User: The target is alkylmercury lyase from Microbacteriaceae, possibly just one domain of it, and the binder is a nanobody. Where do they meet?

Target: MQIEVLHIDECPNLEDAMASLAEVLEELSLGHILITSTLIRSPAEAAKHRFAGSPTVLIEGLDAVPGTEPTSNLACRIYRDGQKIAGSPDKDSLRKAIQAHLRANNSE

Starting nanobody: QVQLQESGGGLVQAGGSLRLSCAVSGIIFSSYRMYWYRQAPGKQRELVAIIFPLGTKAYADSAKGRFTISRDNTKNTVYLQMDNLKPEDTAVYYCNAKRGSDRYWGQGTQVTVSS

In silico complex, binder last:
Amino acid sequence: MQIEVLHIDECPNLEDAMASLAEVLEELSLGHILITSTLIRSPAEAAKHRFAGSPTVLIEGLDAVPGTEPTSNLACRIYRDGQKIAGSPDKDSLRKAIQAHLRANNSE
Amino acid sequence: QVQLQESGGGLVQAGGSLRLSCAVSGIIFSSYRMYWYRQAPGKQRELVAIIFPLGTKAYADSAKGRFTISRDNTKNTVYLQMDNLKPEDTAVYYCNAKRGSDRYWGQGTQVTVSS
């Protein structure tokens, strides 16, 4: 399982995204999985990745939190949970995404 | 008083290896996230690697596959093993400890990779 966090330069939310991912992986006994951060430096790079604002969490190349369209704009991403707004995905959303990926692999 | 002391930097030829150490005192080391950052002249400080309290690791793309972060909680020390070094790895390397709102920085160690 490959986990990648796409981010722009000086993204204030990168560390929170990385920390939430690490906590979820440890809770699922997947603490051996590496997290990679990838800096997106230009709109052309954003277009080559499934970038949807900084940070974007990809699990096996797919956005972990659906509902935000890909963009070439080098901008911060907004995460919504009802009326709450955050700069990074919450742990429940990350857990659901990781578990769904694991179930899809088992169904094969 | 909290102290973070980096060591192990120096001059090395491209393709070589260095092991950085950061000795930490004045905190409960095992409960802190430990970070390595680097800053080259004229560039912004960038994340290199993280090791979390329970051992999960994260790397910047530029470091993945060449650098390995580790920690020894009995020695209150975090390490960065740097292999296959390149001139673009030349920077001051800083260790950093974080728990909640508490964040502490070391003073840095110079790594210089000659071609």

Advisor: The target's site includes a helical face from L14 to E26, a strand from I35 to T38, and nearby loops. Numbering is sequential along each chain, not by an antibody scheme. All structures and binding effects here are a model's predictions, plausible but unmeasured. Each variant is compared with the parent, the best design so far.

User: What do G55A and Y59K do?

Advisor: They are predicted to be strongly damaging. In the binder's CDR2, G55 only grazes target E26, while Y59 rests on target L34 and pairs its backbone with I35 and S37. The variant has no reliable pose, and either substitution could be responsible.

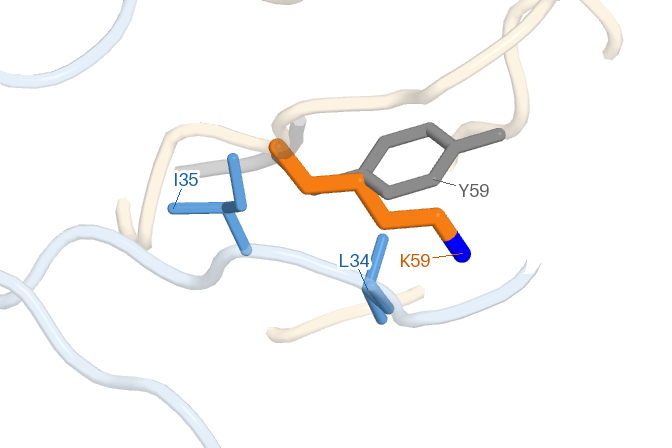
Y59K near target L34 and I35, with the old side chain gray, the new one orange and target residues blue. Each close-up shows one of several predicted models, with close polar atoms joined by dashes; the text goes by what most predictions agree on, which may be fewer bonds.

User: And G55H with R103K?

Advisor: This pair is predicted to be tolerated, without displacing the parent. H55 still only brushes target E26. In CDR3, K103 gives up arginine's salt bridge to target E15, and binder Y35 loses its hydrogen bond there. Binder K98 forms a salt bridge to E15 instead, which may compensate.

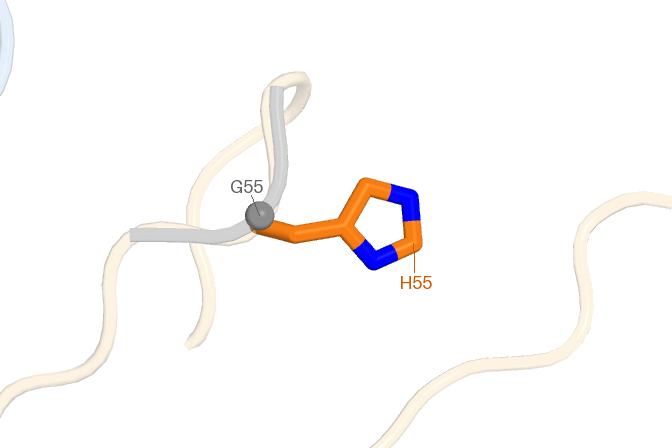
G55H, with no target residue close enough to draw.

User: What about R33Y and I50L?

Advisor: The prediction is severe damage. R33 in CDR1 forms a salt bridge with target E23, and I50 in CDR2 lies against target M18. Tyrosine removes the charge and leucine reshapes the hydrophobic contact, but no dependable pose emerges to show which matters.

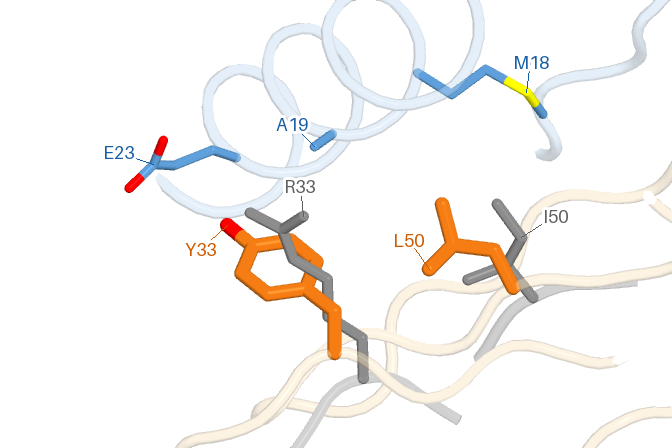
R33Y and I50L near target M18, A19 and E23.

User: Y35W with K57G?

Advisor: These are predicted to be very damaging, leaving the pose uncertain. Binder Y35 touches and hydrogen-bonds to target E15, and tryptophan lacks its hydroxyl. Binder K57 pairs its backbone with target I35, a pairing that flexible glycine might loosen.

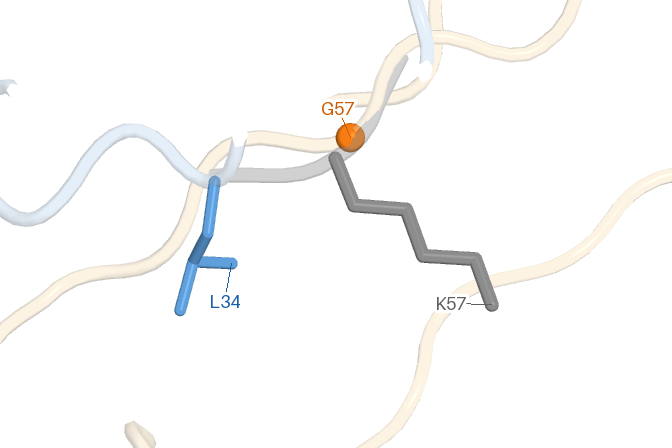
K57G beside target L34.

User: How do T56N and A58E fare?

Advisor: They are predicted to do heavy damage, with no convincing placement. Binder T56 nestles against target A22 and E26, hydrogen-bonding to E26 and the backbone of G31. Binder A58 touches target I35. Asparagine may fit threonine's niche poorly, or glutamate may bring an unwelcome charge to a hydrophobic spot.

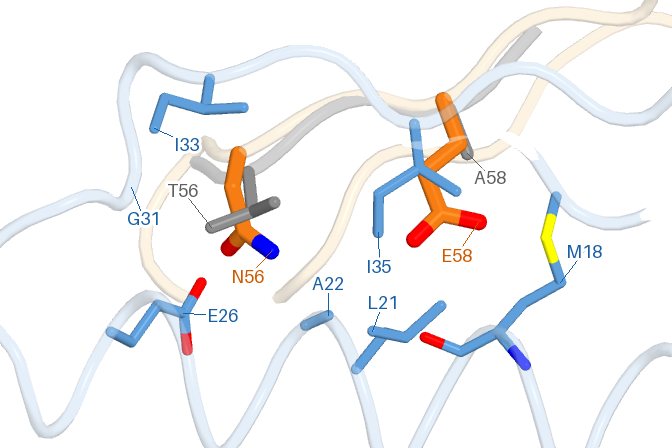
T56N and A58E overlaid on the parent's pose, near target M18, A22, E26, G31 and I35.

User: L54V and T56L?

Advisor: This variant is predicted to be highly damaging and has no settled pose. Valine shortens the side chain that lies against target E26, while leucine removes the hydroxyl from T56's hydrogen-bonding niche. Either loss could contribute.

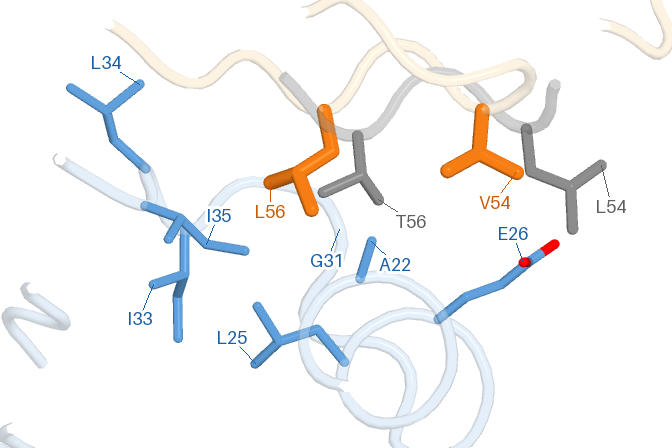
T56L and L54V near target A22, L25, E26 and G31.

User: What if K57G and Y59K come together?

Advisor: Severe damage is predicted, again without a trustworthy pose. Both binder positions pair with the target's strand. Backbone bonds need no particular side chain, but added flexibility and the loss of the ring on target L34 could unsettle them.

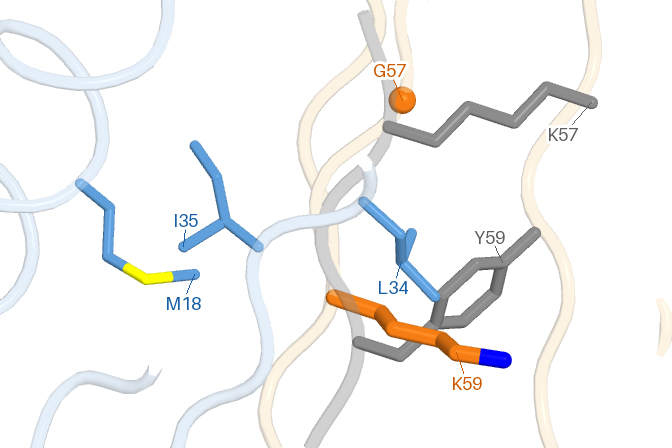
Y59K and K57G near target M18, L34 and I35.

User: And L54K with K57L?

Advisor: These are predicted to be advantageous, and the variant becomes the parent. K54 keeps the contact with target E26, putting a positive charge near the acid, though no salt bridge appears. L57 keeps the backbone bond to target I35 and adds hydrophobic contact with L34. Either could supply the gain, which comes despite binder Y35 losing its hydrogen bond to target E15.

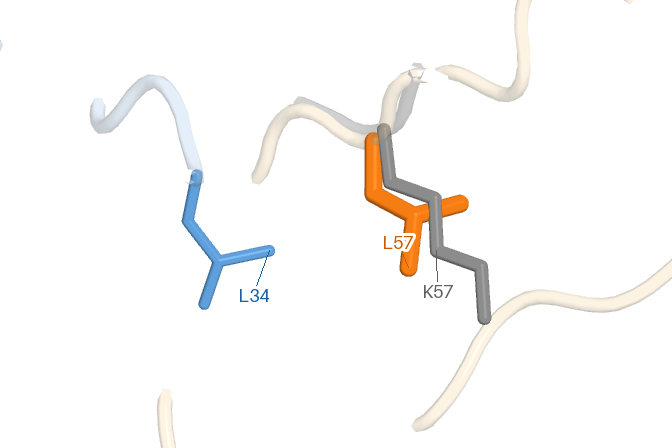
K57L beside target L34.

User: What about F52W and R103N?

Advisor: The pair is predicted to be strongly damaging, with no reliable pose. Binder F52 in CDR2 covers target M18, A19 and A22, where tryptophan may be too bulky. Neutral asparagine also cannot replace R103's salt bridge to target E15.

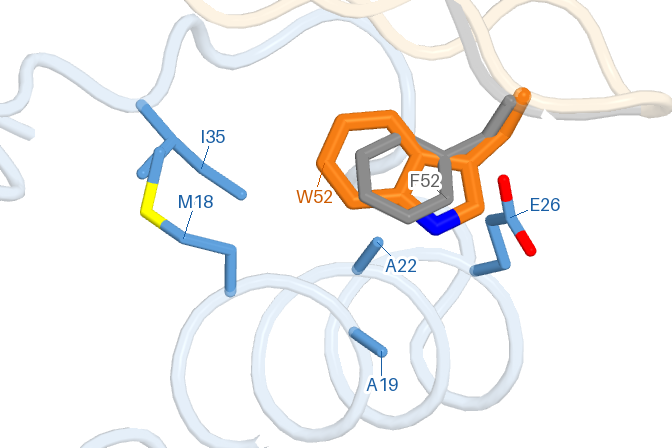
F52W overlaid on the parent's pose, near target M18, A19 and A22.

User: T56Q and Y59V?

Advisor: They are predicted to be damaging, though the complex keeps a pose. Q56 still hydrogen-bonds to target E26, but bonds to the backbone of A22 instead of G31. V59 retains the strand pairing and the contact with target L34. Binder D61 and K64 shift their contacts, F52 leaves target M18, and L57 leaves target L34, so looser hydrophobic packing may be the cost.

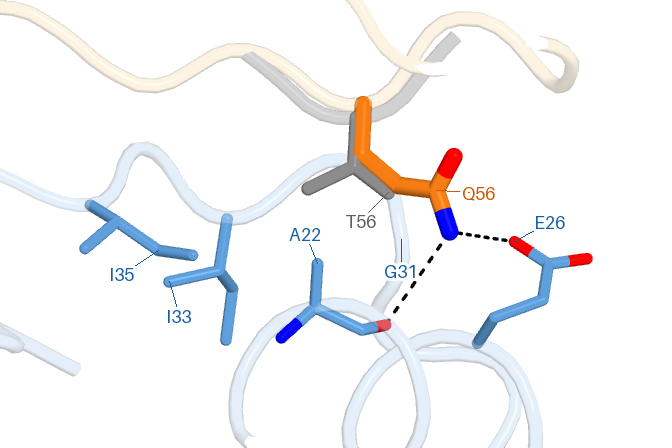
T56Q near target A22, E26 and G31.

User: How about R33S with F52Y?

Advisor: The model predicts that they are tolerated, and the parent stays. In this parent R33 only skims target A19, so serine has little contact to lose. Y52 still covers target A19 and A22, though no longer M18.

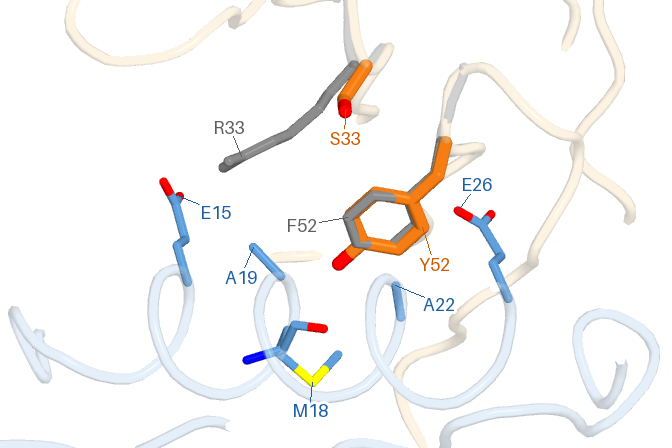
F52Y and R33S near target E15, M18, A19 and A22.

User: Y35K and F52S?

Advisor: These are predicted to be very damaging, and the placement becomes uncertain. Both remove binder rings from the target's helix, Y35 from E15 and F52 from M18, A19 and A22. Lysine could in principle pair with E15, but serine is probably too small to cover the hydrophobic patch.

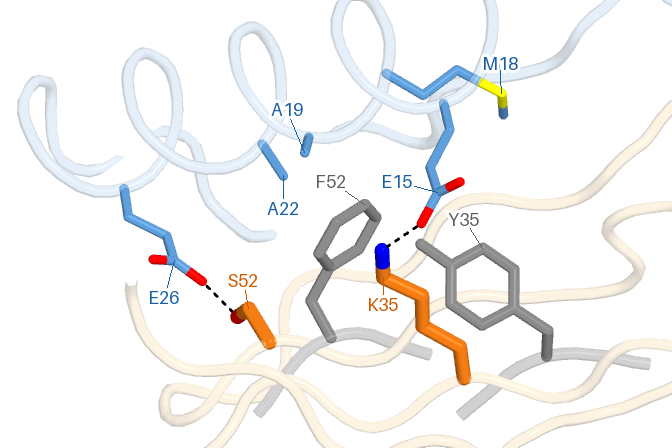
F52S and Y35K near target E15, M18, A19 and A22.

User: What happens with T56I and Y59I?

Advisor: Heavy damage is predicted, although a pose persists. I56 touches target A22, L25, E26 and G31 but loses threonine's hydrogen bonds. I59 keeps the strand pairing and contact with target L34. Binder A58 gains contact with target M18, while L57 and K64 lose their packing against target L34 and T36. The new hydrophobic contacts apparently do not make up for the losses.

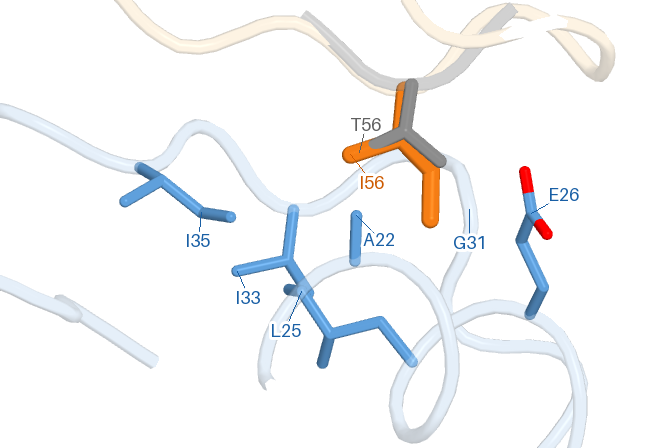
T56I near target A22, L25, E26 and G31.

User: R33K with L57A?

Advisor: This variant is predicted to be severely damaging, without a dependable pose. Lysine keeps the charge at a binder position that hardly reaches the target, whereas alanine removes most of the side chain resting on target L34. That makes L57A the likelier cause, though it is not isolated.

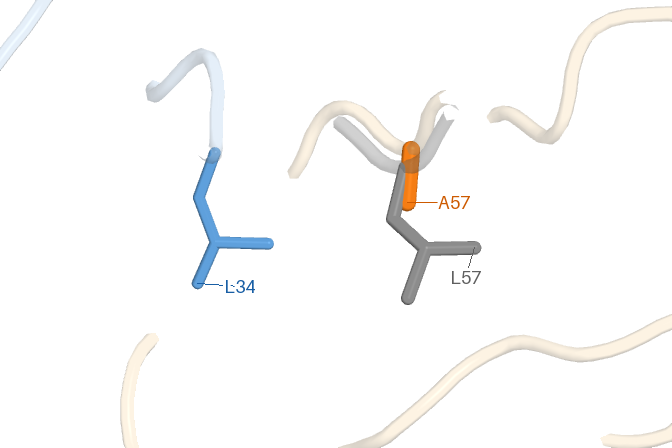
L57A beside target L34.

User: And F52Y with R103N?

Advisor: They are predicted to be strongly damaging, with no clear placement. F52Y is tolerated alongside R33S, so suspicion falls on R103N and the loss of its salt bridge to target E15. The earlier R103K, which is tolerated, preserves the positive charge.

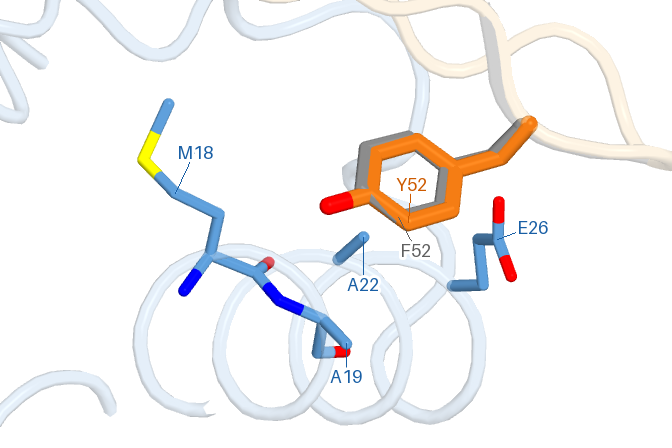
F52Y overlaid on the parent's pose, near target M18, A19 and A22.

User: What do R33D and P53T do?

Advisor: The pair is predicted to be advantageous and is carried forward as the parent. D33 loses arginine's faint touch on target A19, and binder position 53 has no lasting target contact as either proline or threonine. The contacts do not explain the gain, though replacing proline might let CDR2 settle differently.

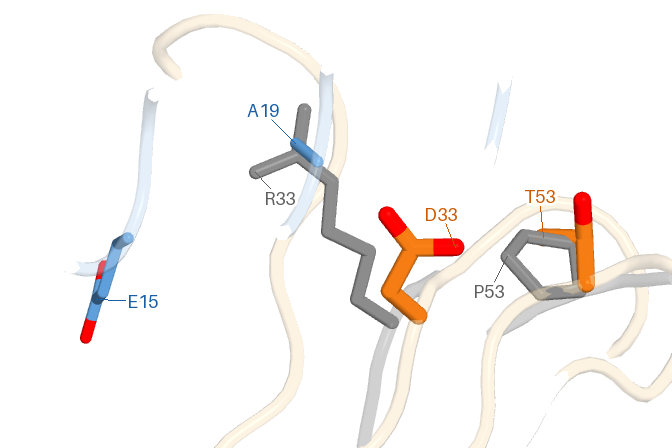
R33D and P53T near target E15 and A19.

User: T56N and Y59P?

Advisor: The prediction is severe damage, with no convincing pose. Asparagine may disturb T56's hydrogen bonds to target E26 and G31. Proline lacks a backbone NH, so it could break Y59's pairing with the target's strand.

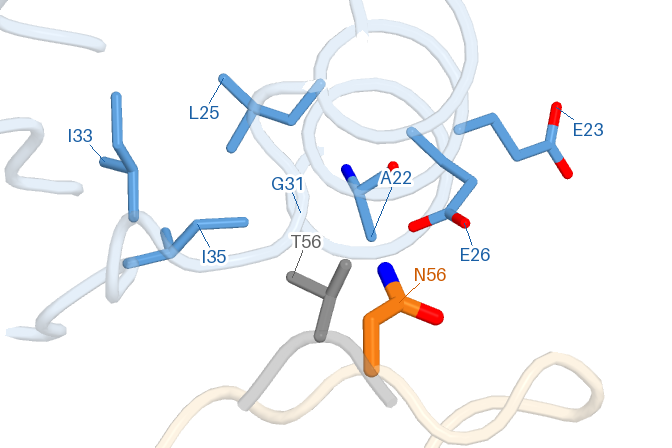
T56N near target A22, E26 and G31.

User: K54D with L57F?

Advisor: These are predicted to be highly damaging, leaving the pose unresolved. Aspartate puts a negative charge beside target E26, and phenylalanine may not fit against target L34 as leucine does. Their effects cannot be separated.

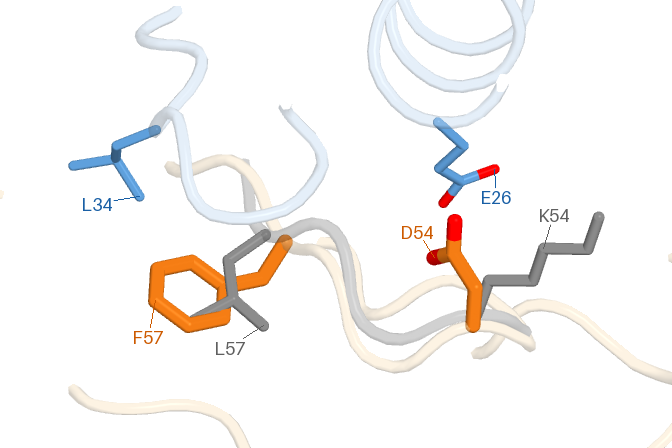
L57F and K54D overlaid on the parent's pose, near target E26 and L34.

User: Which design is best overall?

Advisor: The one carrying R33D, P53T, L54K and K57L. It is predicted to be strongly advantageous over the start, with a confidently modelled interface.

Final nanobody: QVQLQESGGGLVQAGGSLRLSCAVSGIIFSSYDMYWYRQAPGKQRELVAIIFTKGTLAYADSAKGRFTISRDNTKNTVYLQMDNLKPEDTAVYYCNAKRGSDRYWGQGTQVTVSS

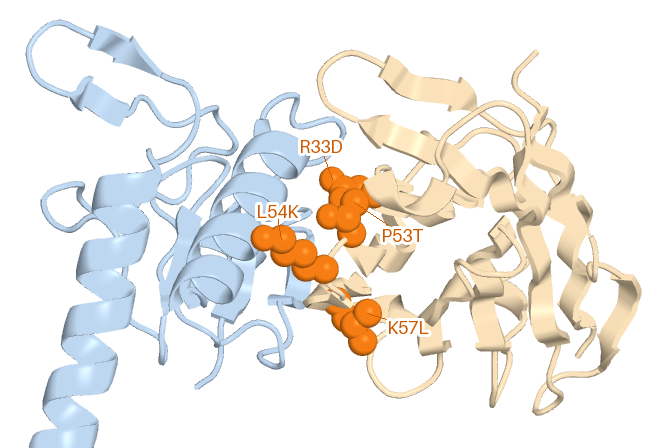
The final complex, with the target pale blue, the binder pale orange and side chains that differ from the start as orange spheres.

User: So what does this target want from a binder?

Advisor: The predictions favor backbone pairing from binder L57, Y59 and framework D61 to target I35 and S37, with leucine at 57 and tyrosine at 59 covering target L34. Small A58 sits against target I35, and framework K64 hydrogen-bonds to target T36.

On the helix, they favor hydrophobic I50 against target M18, phenylalanine or tyrosine at 52 over target A19 and A22, and lysine at 54 beside target E26. Threonine at 56 combines compact size with hydrogen bonds, and every variant replacing it fares worse. Target E15 draws positive charge from binder K98 and R103, contact from Y35 and a hydrogen bond from Y37, while binder Q44 hydrogen-bonds to target E10. Binder position 33 needs no direct contact.

The predictions suggest avoiding replacements for T56 or Y59, very small residues at 52 or 57, an acid at 54, and loss of the positive charge at 103. Because the substitutions come in pairs, each of these preferences remains an inference.